Swaps in a minibinder against an Alicyclobacillus aspartic protease

The starting design is a helical minibinder of 68 residues with no reliably predicted position on its target, a clan AA aspartic protease from Alicyclobacillus sp. SO9. All structures and binding outcomes here are computed, not measured.

Target sequence: MKIDPIDGLLFVTMTLTFRGKSRTIDQLVLDTGASHSVISMDAVDDIGIYGEIDDEIVVMHGIGGVERSIRKKIDSVEFGTFKVSEVNLDFANFDAHFGINGLLGADLLTAGRFVIDLDAMELYQK

Starting binder: RLLRRLLRVAGDDADDADVRAFIEEYAEKREDKAEALGDDDREAVEDFIADIVERYIRHHHRRRRRRR

Co-folded model of the target and the binder:
């Protein structure tokens, strides 16, 4: 899949499906430094992804302070040629002023055995 | 206390039985995790939980309007 370099960030897209409803999310930052992928709750609000009683709240301490997300089991996630079913994803609040809808992190990149080709600006499975 | 805060966030929406039941159960499940944190971390987590409740209420009102 194509990596879109904008303003020093590397953007990709992902399609997720929750309870039979699908959303393609663009403006995801490719981030090998993120151990877990995180999606903006605003980007998925209209497919019914919001906090529910049984959701786990994940609390992480980072250099910038306390990071908070909900963890949900998602029907499927796909990007490029990779698709995985019944996968946990984290959802958090993001500042939409910079056009960022989330981070594609190492958890999904390693699961799909992806190559990040910065010469071709492509993300592909090995 | 987390429950008292969430009821204040809901305001008049807490008169709706479905909203109140969500708030009460949600607060009960999360109270111990919030109490285990330091003061600043607790405030940050409770702010996040309040946002989750506001999103739930917004979706609940959308469902009610669509079922007129």
């Amino acid at each position: 899949m194509k990596i879109d370099p904008i303003d020093g960030l590397l953007f990709v897209t992902m399609t997720l499906t929750f309870r039979g409803k699908s959303r393609t999310i663009d403006q995801l930052v490719l981030d090998t430094g993120a151990s877990h992928s995180v999606i903006s709750m605003d980007a998925v609000d209209d497919i019914g992804i919001y906090g529910e009683i049984d959701d786990e709240i994940v609390v992480m301490h980072g250099i910038g302070g306390v990071e908070r997300s909900i963890r949900k089991k998602i029907d499927s996630v796909e990007f490029g040629t990779f698709k995985v079913s019944e996968v946990n994803l984290d959802f958090a609040n993001f500042d939409a002023h910079f056009g960022i809808n989330g981070l594609l992190g190492a958890d999904l990149l390693t699961a799909g055995r992806f190559v990040i080709d910065l010469d071709a600006m492509e993300l592909y499975q090995k | 206390r987390l429950l008292r805060r969430l009821l204040r966030v809901a305001g008049d929406d807490a008169d709706d039985a479905d909203v109140r039941a969500f708030i009460e159960e949600y607060a009960e499940k999360r109270e111990d995790k919030a109490e285990a944190l330091g003061d600043d971390d607790r405030e940050a987590v409770e702010d996040f939980i309040a946002d989750i409740v506001e999103r739930y209420i917004r979706h609940h009102h959308r469902r009610r309007r669509r079922r007129r």

Each mutant is built on and compared with the best design so far, called the template.

The first mutant carries A44Q and R55E in the binder's third helix, where neither Ala44 nor Arg55 has a dependable partner. Predicted binding is down against the template. The binder remains unplaced, so contacts cannot explain the drop.

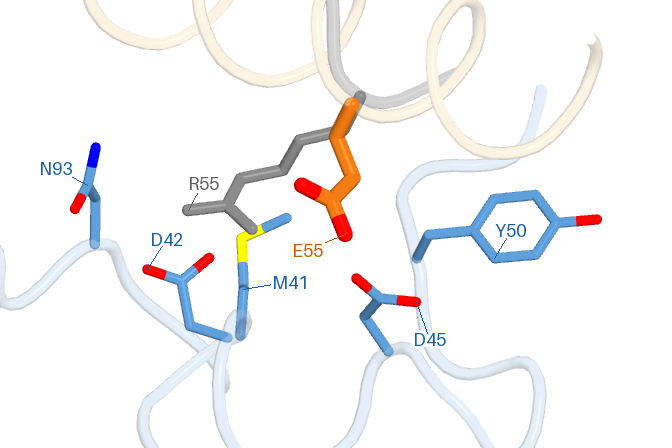
R55E near target Met41, Asp42 and Asp45, with the old side chain gray, the new one orange and target residues blue. These views use one predicted model apiece and draw its polar contacts as dashes; the text counts only contacts that most of the models share.

I49L and D51N change two more third-helix residues without assignable contacts. Per the model, the pair probably leaves recognition of the target about as it was. Leu49 rests against target Ile57 and Asn51 grazes target Met41 and Asn93, but neither swap is kept.

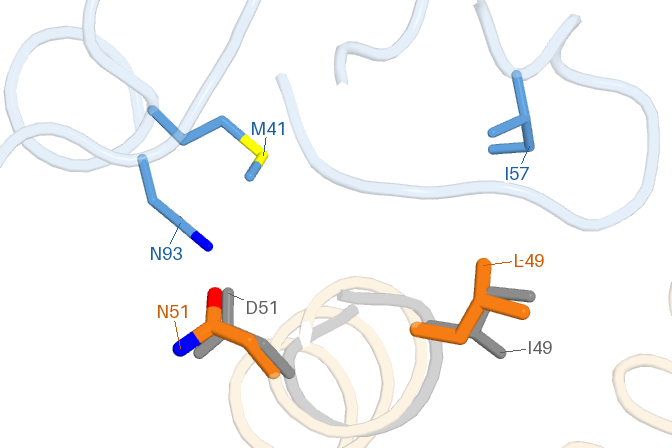
D51N and I49L with target Met41, Ile57 and Asn93.

R30N, in the second helix, comes with F48Y in the third; neither old residue has a defined partner. Placed in the template, they shift predicted binding unfavorably. The pose is still uncertain and offers no structural reason.

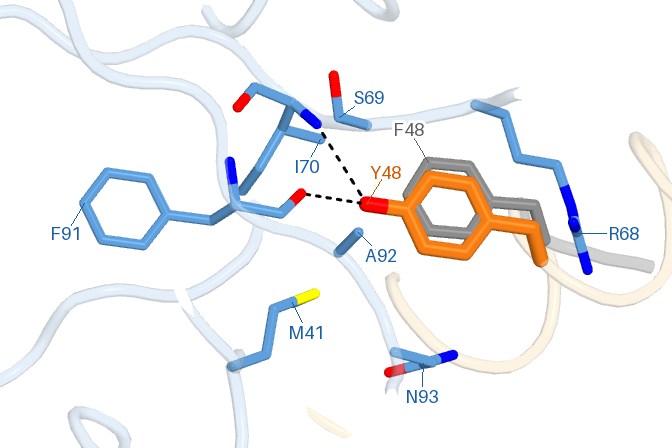
F48Y with target Met41, Arg68, Ile70 and Phe91.

D41E and V45F enlarge two third-helix side chains, again without known contacts. With both included, the binder is expected to outbind the template. Glu41 forms a salt bridge with target Arg68, and Phe45 packs against target Ile57 and Arg68. Longer reach and a broad nonpolar ring plausibly help anchor the helix on these strand residues, though their shares cannot be separated. This mutant becomes the template.

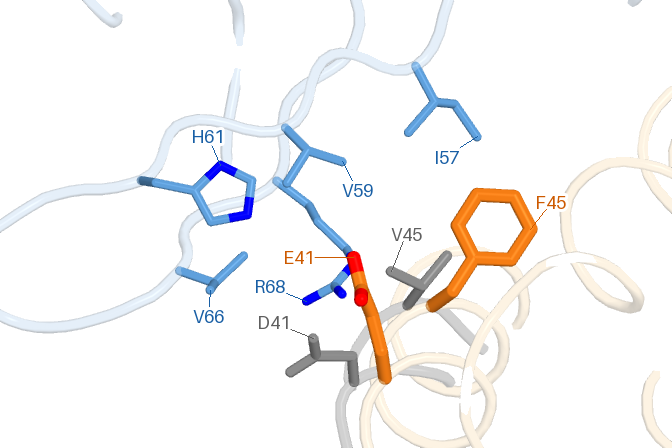
V45F and D41E with target Ile57, Val59 and Arg68.

R30Y replaces a binder arginine that now hydrogen bonds to the backbone of target Ile53 and Asp55. This mutant's predicted binding is stronger than the template's. Tyr30 packs on target Ile57. Binder Tyr26 gains hydrogen bonds to the target backbone at Glu52 and Ile53, and binder Lys29 at Ile53, while binder Phe22 leaves that loop. The gain may come from covering Ile57 and from this resettling of the second helix. The swap is kept.

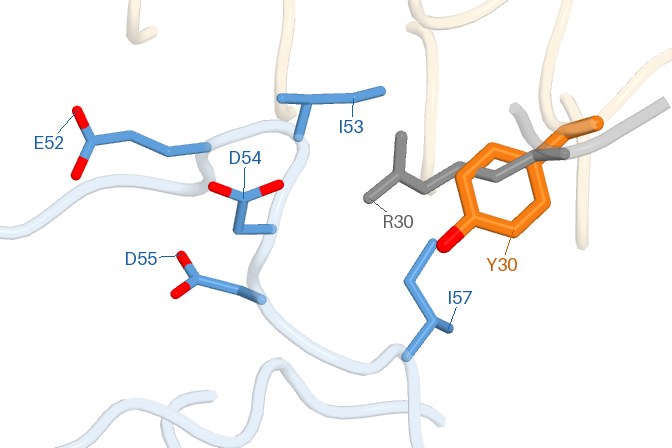
R30Y with target Ile53, Asp55 and Ile57.

Y30F removes the hydroxyl from that ring on target Ile57, and A44Q extends a binder alanine that only brushes target Arg68. The computed result is weaker binding. Phe30 holds the packing and Gln44 hydrogen bonds to Arg68. Binder Phe22 returns to the target loop, but Tyr26 and Lys29 lose some of their hold on it. That loosening may be the cost, and either swap could cause it.

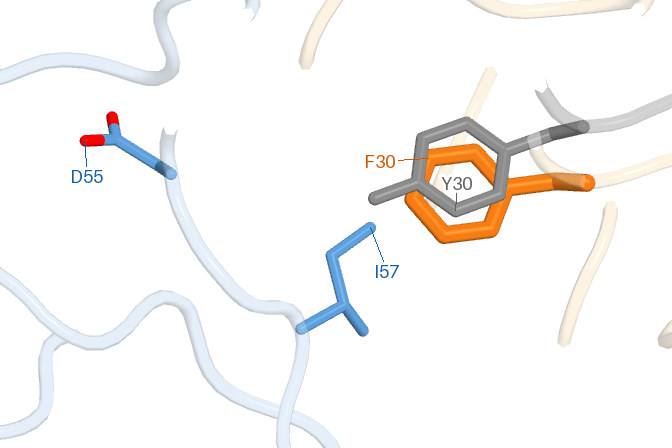
Y30F with target Asp55 and Ile57.

K33R changes a second-helix lysine with no lasting contact, and Y56W a third-helix tyrosine lying on target Tyr50. Predicted binding goes up. Arg33 hydrogen bonds to the backbone of target Ile57, and Trp56 stays on Tyr50. Binder Phe22 packs on target Glu52 and Ile53 and binder Lys29 reaches the backbone of target Asp55, while binder Tyr26 gives up its backbone bonds. The guanidinium's reach and the wider ring could both contribute. Both go forward.

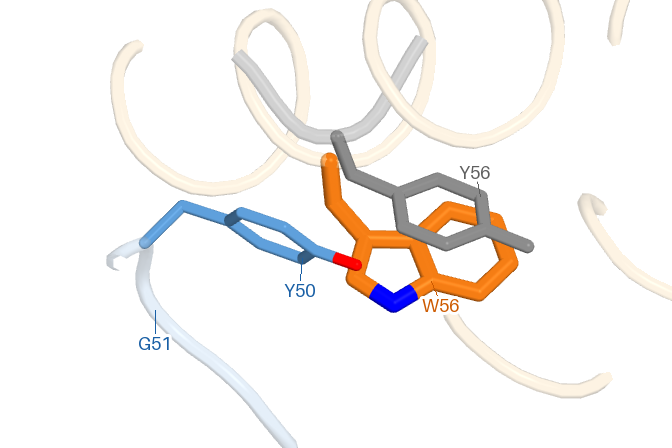
Y56W with target Tyr50 and Gly51.

Y26K alters the binder residue packed on target Ile53, and I52M one nestled against target Gly51, Ile57 and Ile70. Per the model, the pair probably impairs recognition severely. Lys26 still meets Ile53 and bonds to the loop backbone, but binder Lys29 loses its bond to Ile53, and Met52 no longer touches Ile70. Crowded lysines or a poorer nonpolar fit might be responsible.

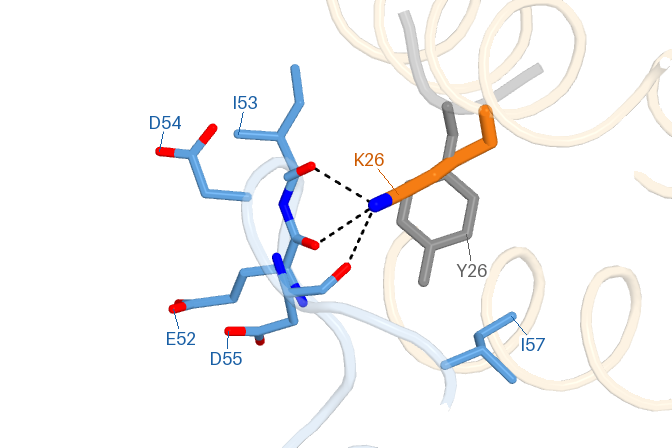
Y26K with target Glu52, Ile53 and Asp55.

Y30I removes a ring that, in the present template, packs on target Ile57 and hydrogen bonds to the backbone of target Asp55 and Ile57. The swap leaves predicted binding about where it was. Ile30 hardly reaches Ile57, but binder Arg33 now packs there, and binder Lys29 trades its salt bridge from target Glu56 to Asp54. Neighbors seem able to compensate, so the tyrosine's bonds look dispensable. The template keeps Tyr30.

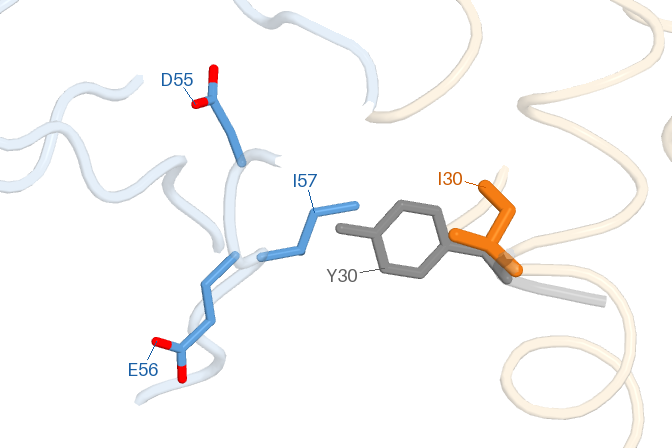
Y30I with target Asp55, Glu56 and Ile57.

Y26L revisits the binder tyrosine on target Ile53, alongside H61K at a third-helix position with no regular partner. With these included, the binder should outbind the template, by prediction. Leu26 keeps the packing and Lys61 stays free. Leucine may fit the isoleucine more neatly, or the lysine's charge may suit this acidic surface from a distance; the contacts do not decide. Both are adopted.

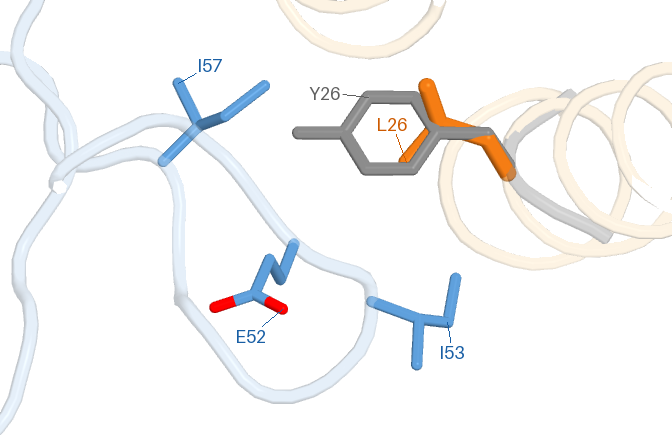
Y26L with target Glu52, Ile53 and Ile57.

R55H and H59F change two well-connected third-helix residues. Arg55 packs on target Met41, forms a salt bridge with Asp42 and hydrogen bonds to Asn93. His59 hydrogen bonds to target Asp45, backbone included, and packs on it and Tyr50. This mutant's predicted binding is far weaker than the template's. His55 keeps Met41 and a hydrogen bond to Asp42 but loses the salt bridge and Asn93. Phe59 lies on target Gly48 and Tyr50, with no donor for Asp45. Binder Arg58 picks up Asp42, but several contacts around target Glu56 and Ile57 disappear. The acidic patch apparently prefers charge and donors to extra nonpolar surface.

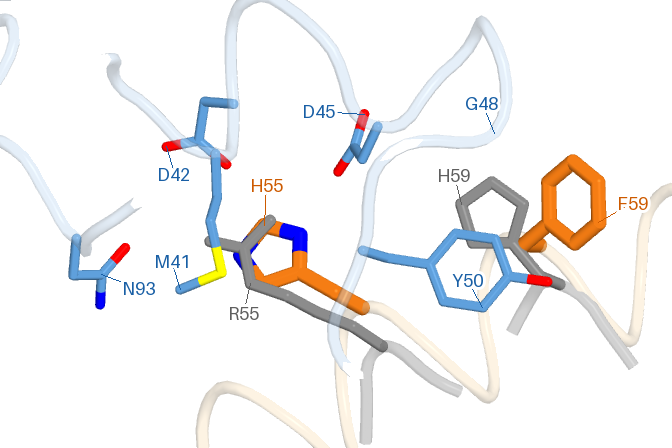
R55H and H59F with target Met41, Asp42, Asp45, Tyr50 and Asn93.

R62L takes away a binder arginine salt-bridged to target Asp45. Binding is computed to be weaker. Leu62 finds no steady partner, and although binder Arg55 now pairs with Asp45, that seems not to replace the lost charge.

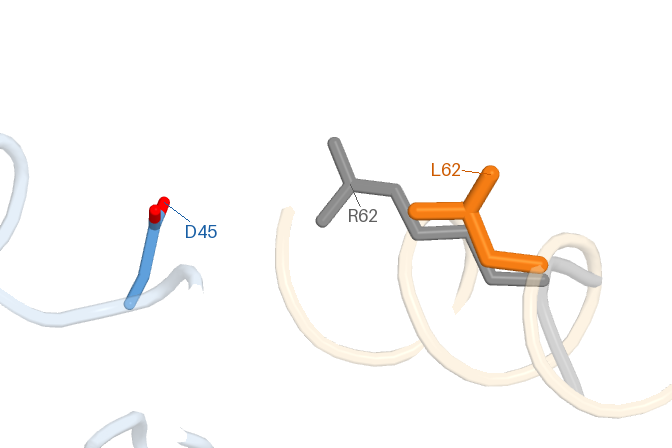
R62L with target Asp45.

V19I in the second helix and R64K in the third alter residues with no persistent target contact. Predicted binding is flat. The new side chains also stay clear, as expected for conservative swaps outside the interface, and the template stands.

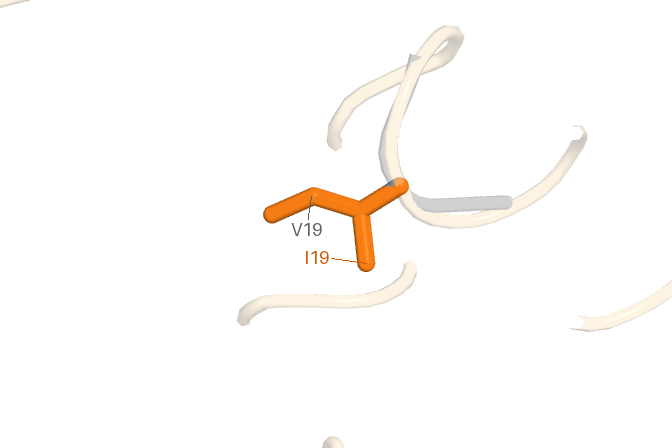
V19I, with no target residue close enough to draw.

E54L replaces a third-helix glutamate that has no stable partner on the target. The model suggests recognition is left intact. Leu54 makes no contact either, so its nonpolar surface presumably has nothing to bury against. It is not kept.

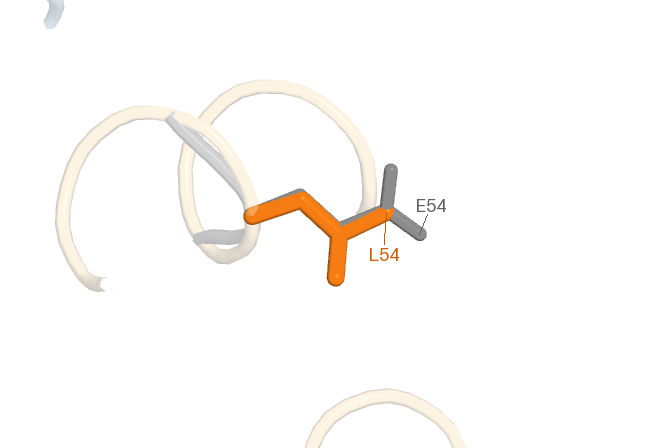
E54L, with no target residue within drawing range.

E25Y and K29R lie on the second helix. Glu25 packs on target Ile53, while Lys29 bonds to the backbone of target Ile53 and Asp55 and forms a salt bridge with Glu56. Together the swaps shift predicted binding very unfavorably. Tyr25 and Arg29 preserve the packing and backbone bonds, but the salt bridge goes. Binder Leu26 also leaves Ile53, and binder Tyr30 loses its backbone bonds. The bulkier pair may pry the helix from its seat.

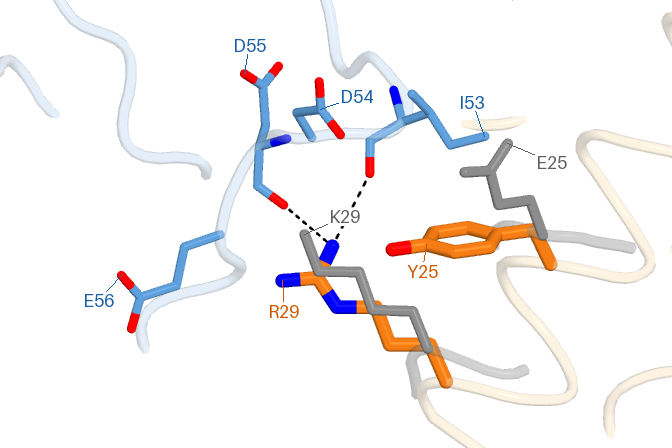
K29R and E25Y with target Ile53, Asp55 and Glu56.

E41F replaces a binder glutamate that by now only skims target His61, Val66 and Arg68. With it, the binder is expected to underperform the template. Phe41 packs on Val66, but that contact may be worth less than a negative charge near Arg68.

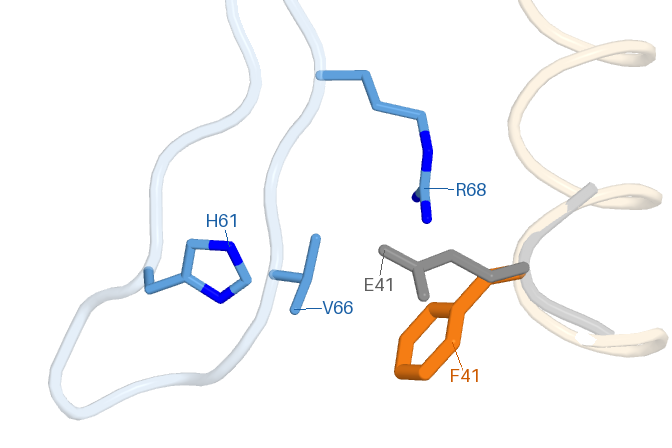
E41F with target His61, Val66 and Arg68.

Y30W enlarges the binder tyrosine on target Ile57, which bonds to the backbone there and at Asp55. D51E lengthens a binder aspartate hydrogen bonded to target Asn93. This mutant is predicted to bind far more weakly than the template. Trp30 packs on target Glu56 and Ile57 without the backbone bonds, and Glu51 retains Asn93. Since isoleucine lost those bonds harmlessly, the indole's bulk or the longer acid is a likelier cause.

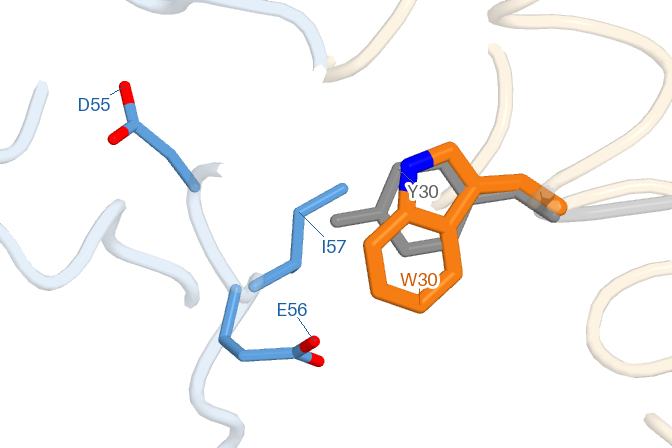
Y30W with target Asp55, Glu56 and Ile57.

Y30E puts an acid in place of the same tyrosine, and F48M replaces a binder ring set against target Met41, Ile57, Arg68, Ser69 and Ile70. The computed outcome is much weaker binding. Glu30 scarcely touches Ile57, and binder Lys29 loses its salt bridge to target Glu56. Met48 keeps all the ring's partners. Repulsion from target Asp55 and Glu56 is plausible, as is poorer filling by methionine.

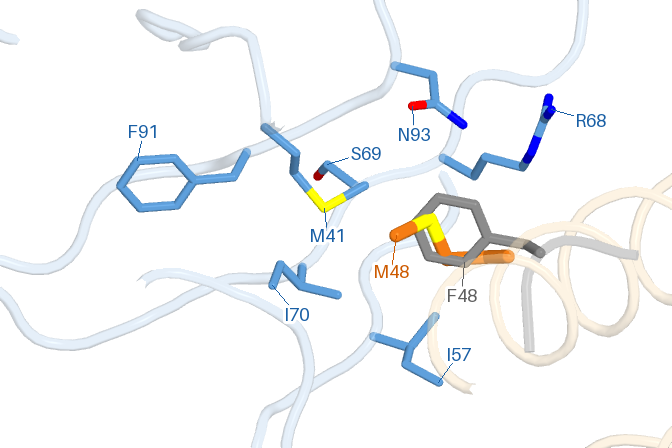
F48M with target Met41, Ile57, Arg68, Ser69 and Ile70.

The best design carries Y26L, R30Y, K33R, D41E, V45F, Y56W and H61K. It has a confidently modelled interface and is predicted to bind far better than the start.

Final binder: RLLRRLLRVAGDDADDADVRAFIEELAEKYEDRAEALGDDEREAFEDFIADIVERWIRHHKRRRRRRR

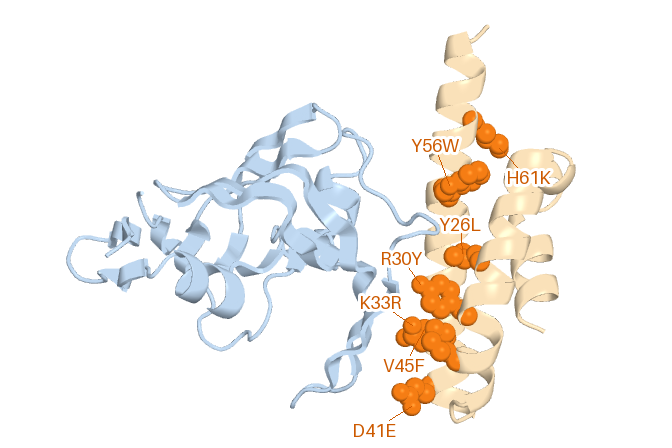
The final complex, target pale blue and binder pale orange, with side chains that differ from the start as orange spheres.

The predictions favor a nonpolar center flanked by polar contacts. Binder Phe45, Phe48, Ile49 and Ile52 gather around target Ile57, with Phe48 and Ile52 also reaching Ile70, and binder Trp56 covers target Tyr50. On the second helix, Phe22, Glu25 and Leu26 enclose target Ile53, while Lys29, Tyr30 and Arg33 offer donors to the backbone between target Ile53 and Ile57. Binder position 30 does about equally well with tyrosine or isoleucine.

The patch around target Asp42 and Asp45 appears to want positive charge and hydrogen-bond donors, supplied by binder Arg55, Arg58, His59 and Arg62. Binder Asp51 bonds to target Asn93, and glutamate is preferred over phenylalanine at binder position 41, near target Arg68.

The predictions argue against nonpolar replacements for binder Glu41 and Arg62. Less certainly, because the swaps came in pairs, they disfavor giving up Arg55 and His59, added bulk at binder positions 25, 29 and 30, an acid at 30, lysine at 26, and methionine at 48 or 52. Swaps at binder positions 19, 54 and 64, away from the target, make little predicted difference.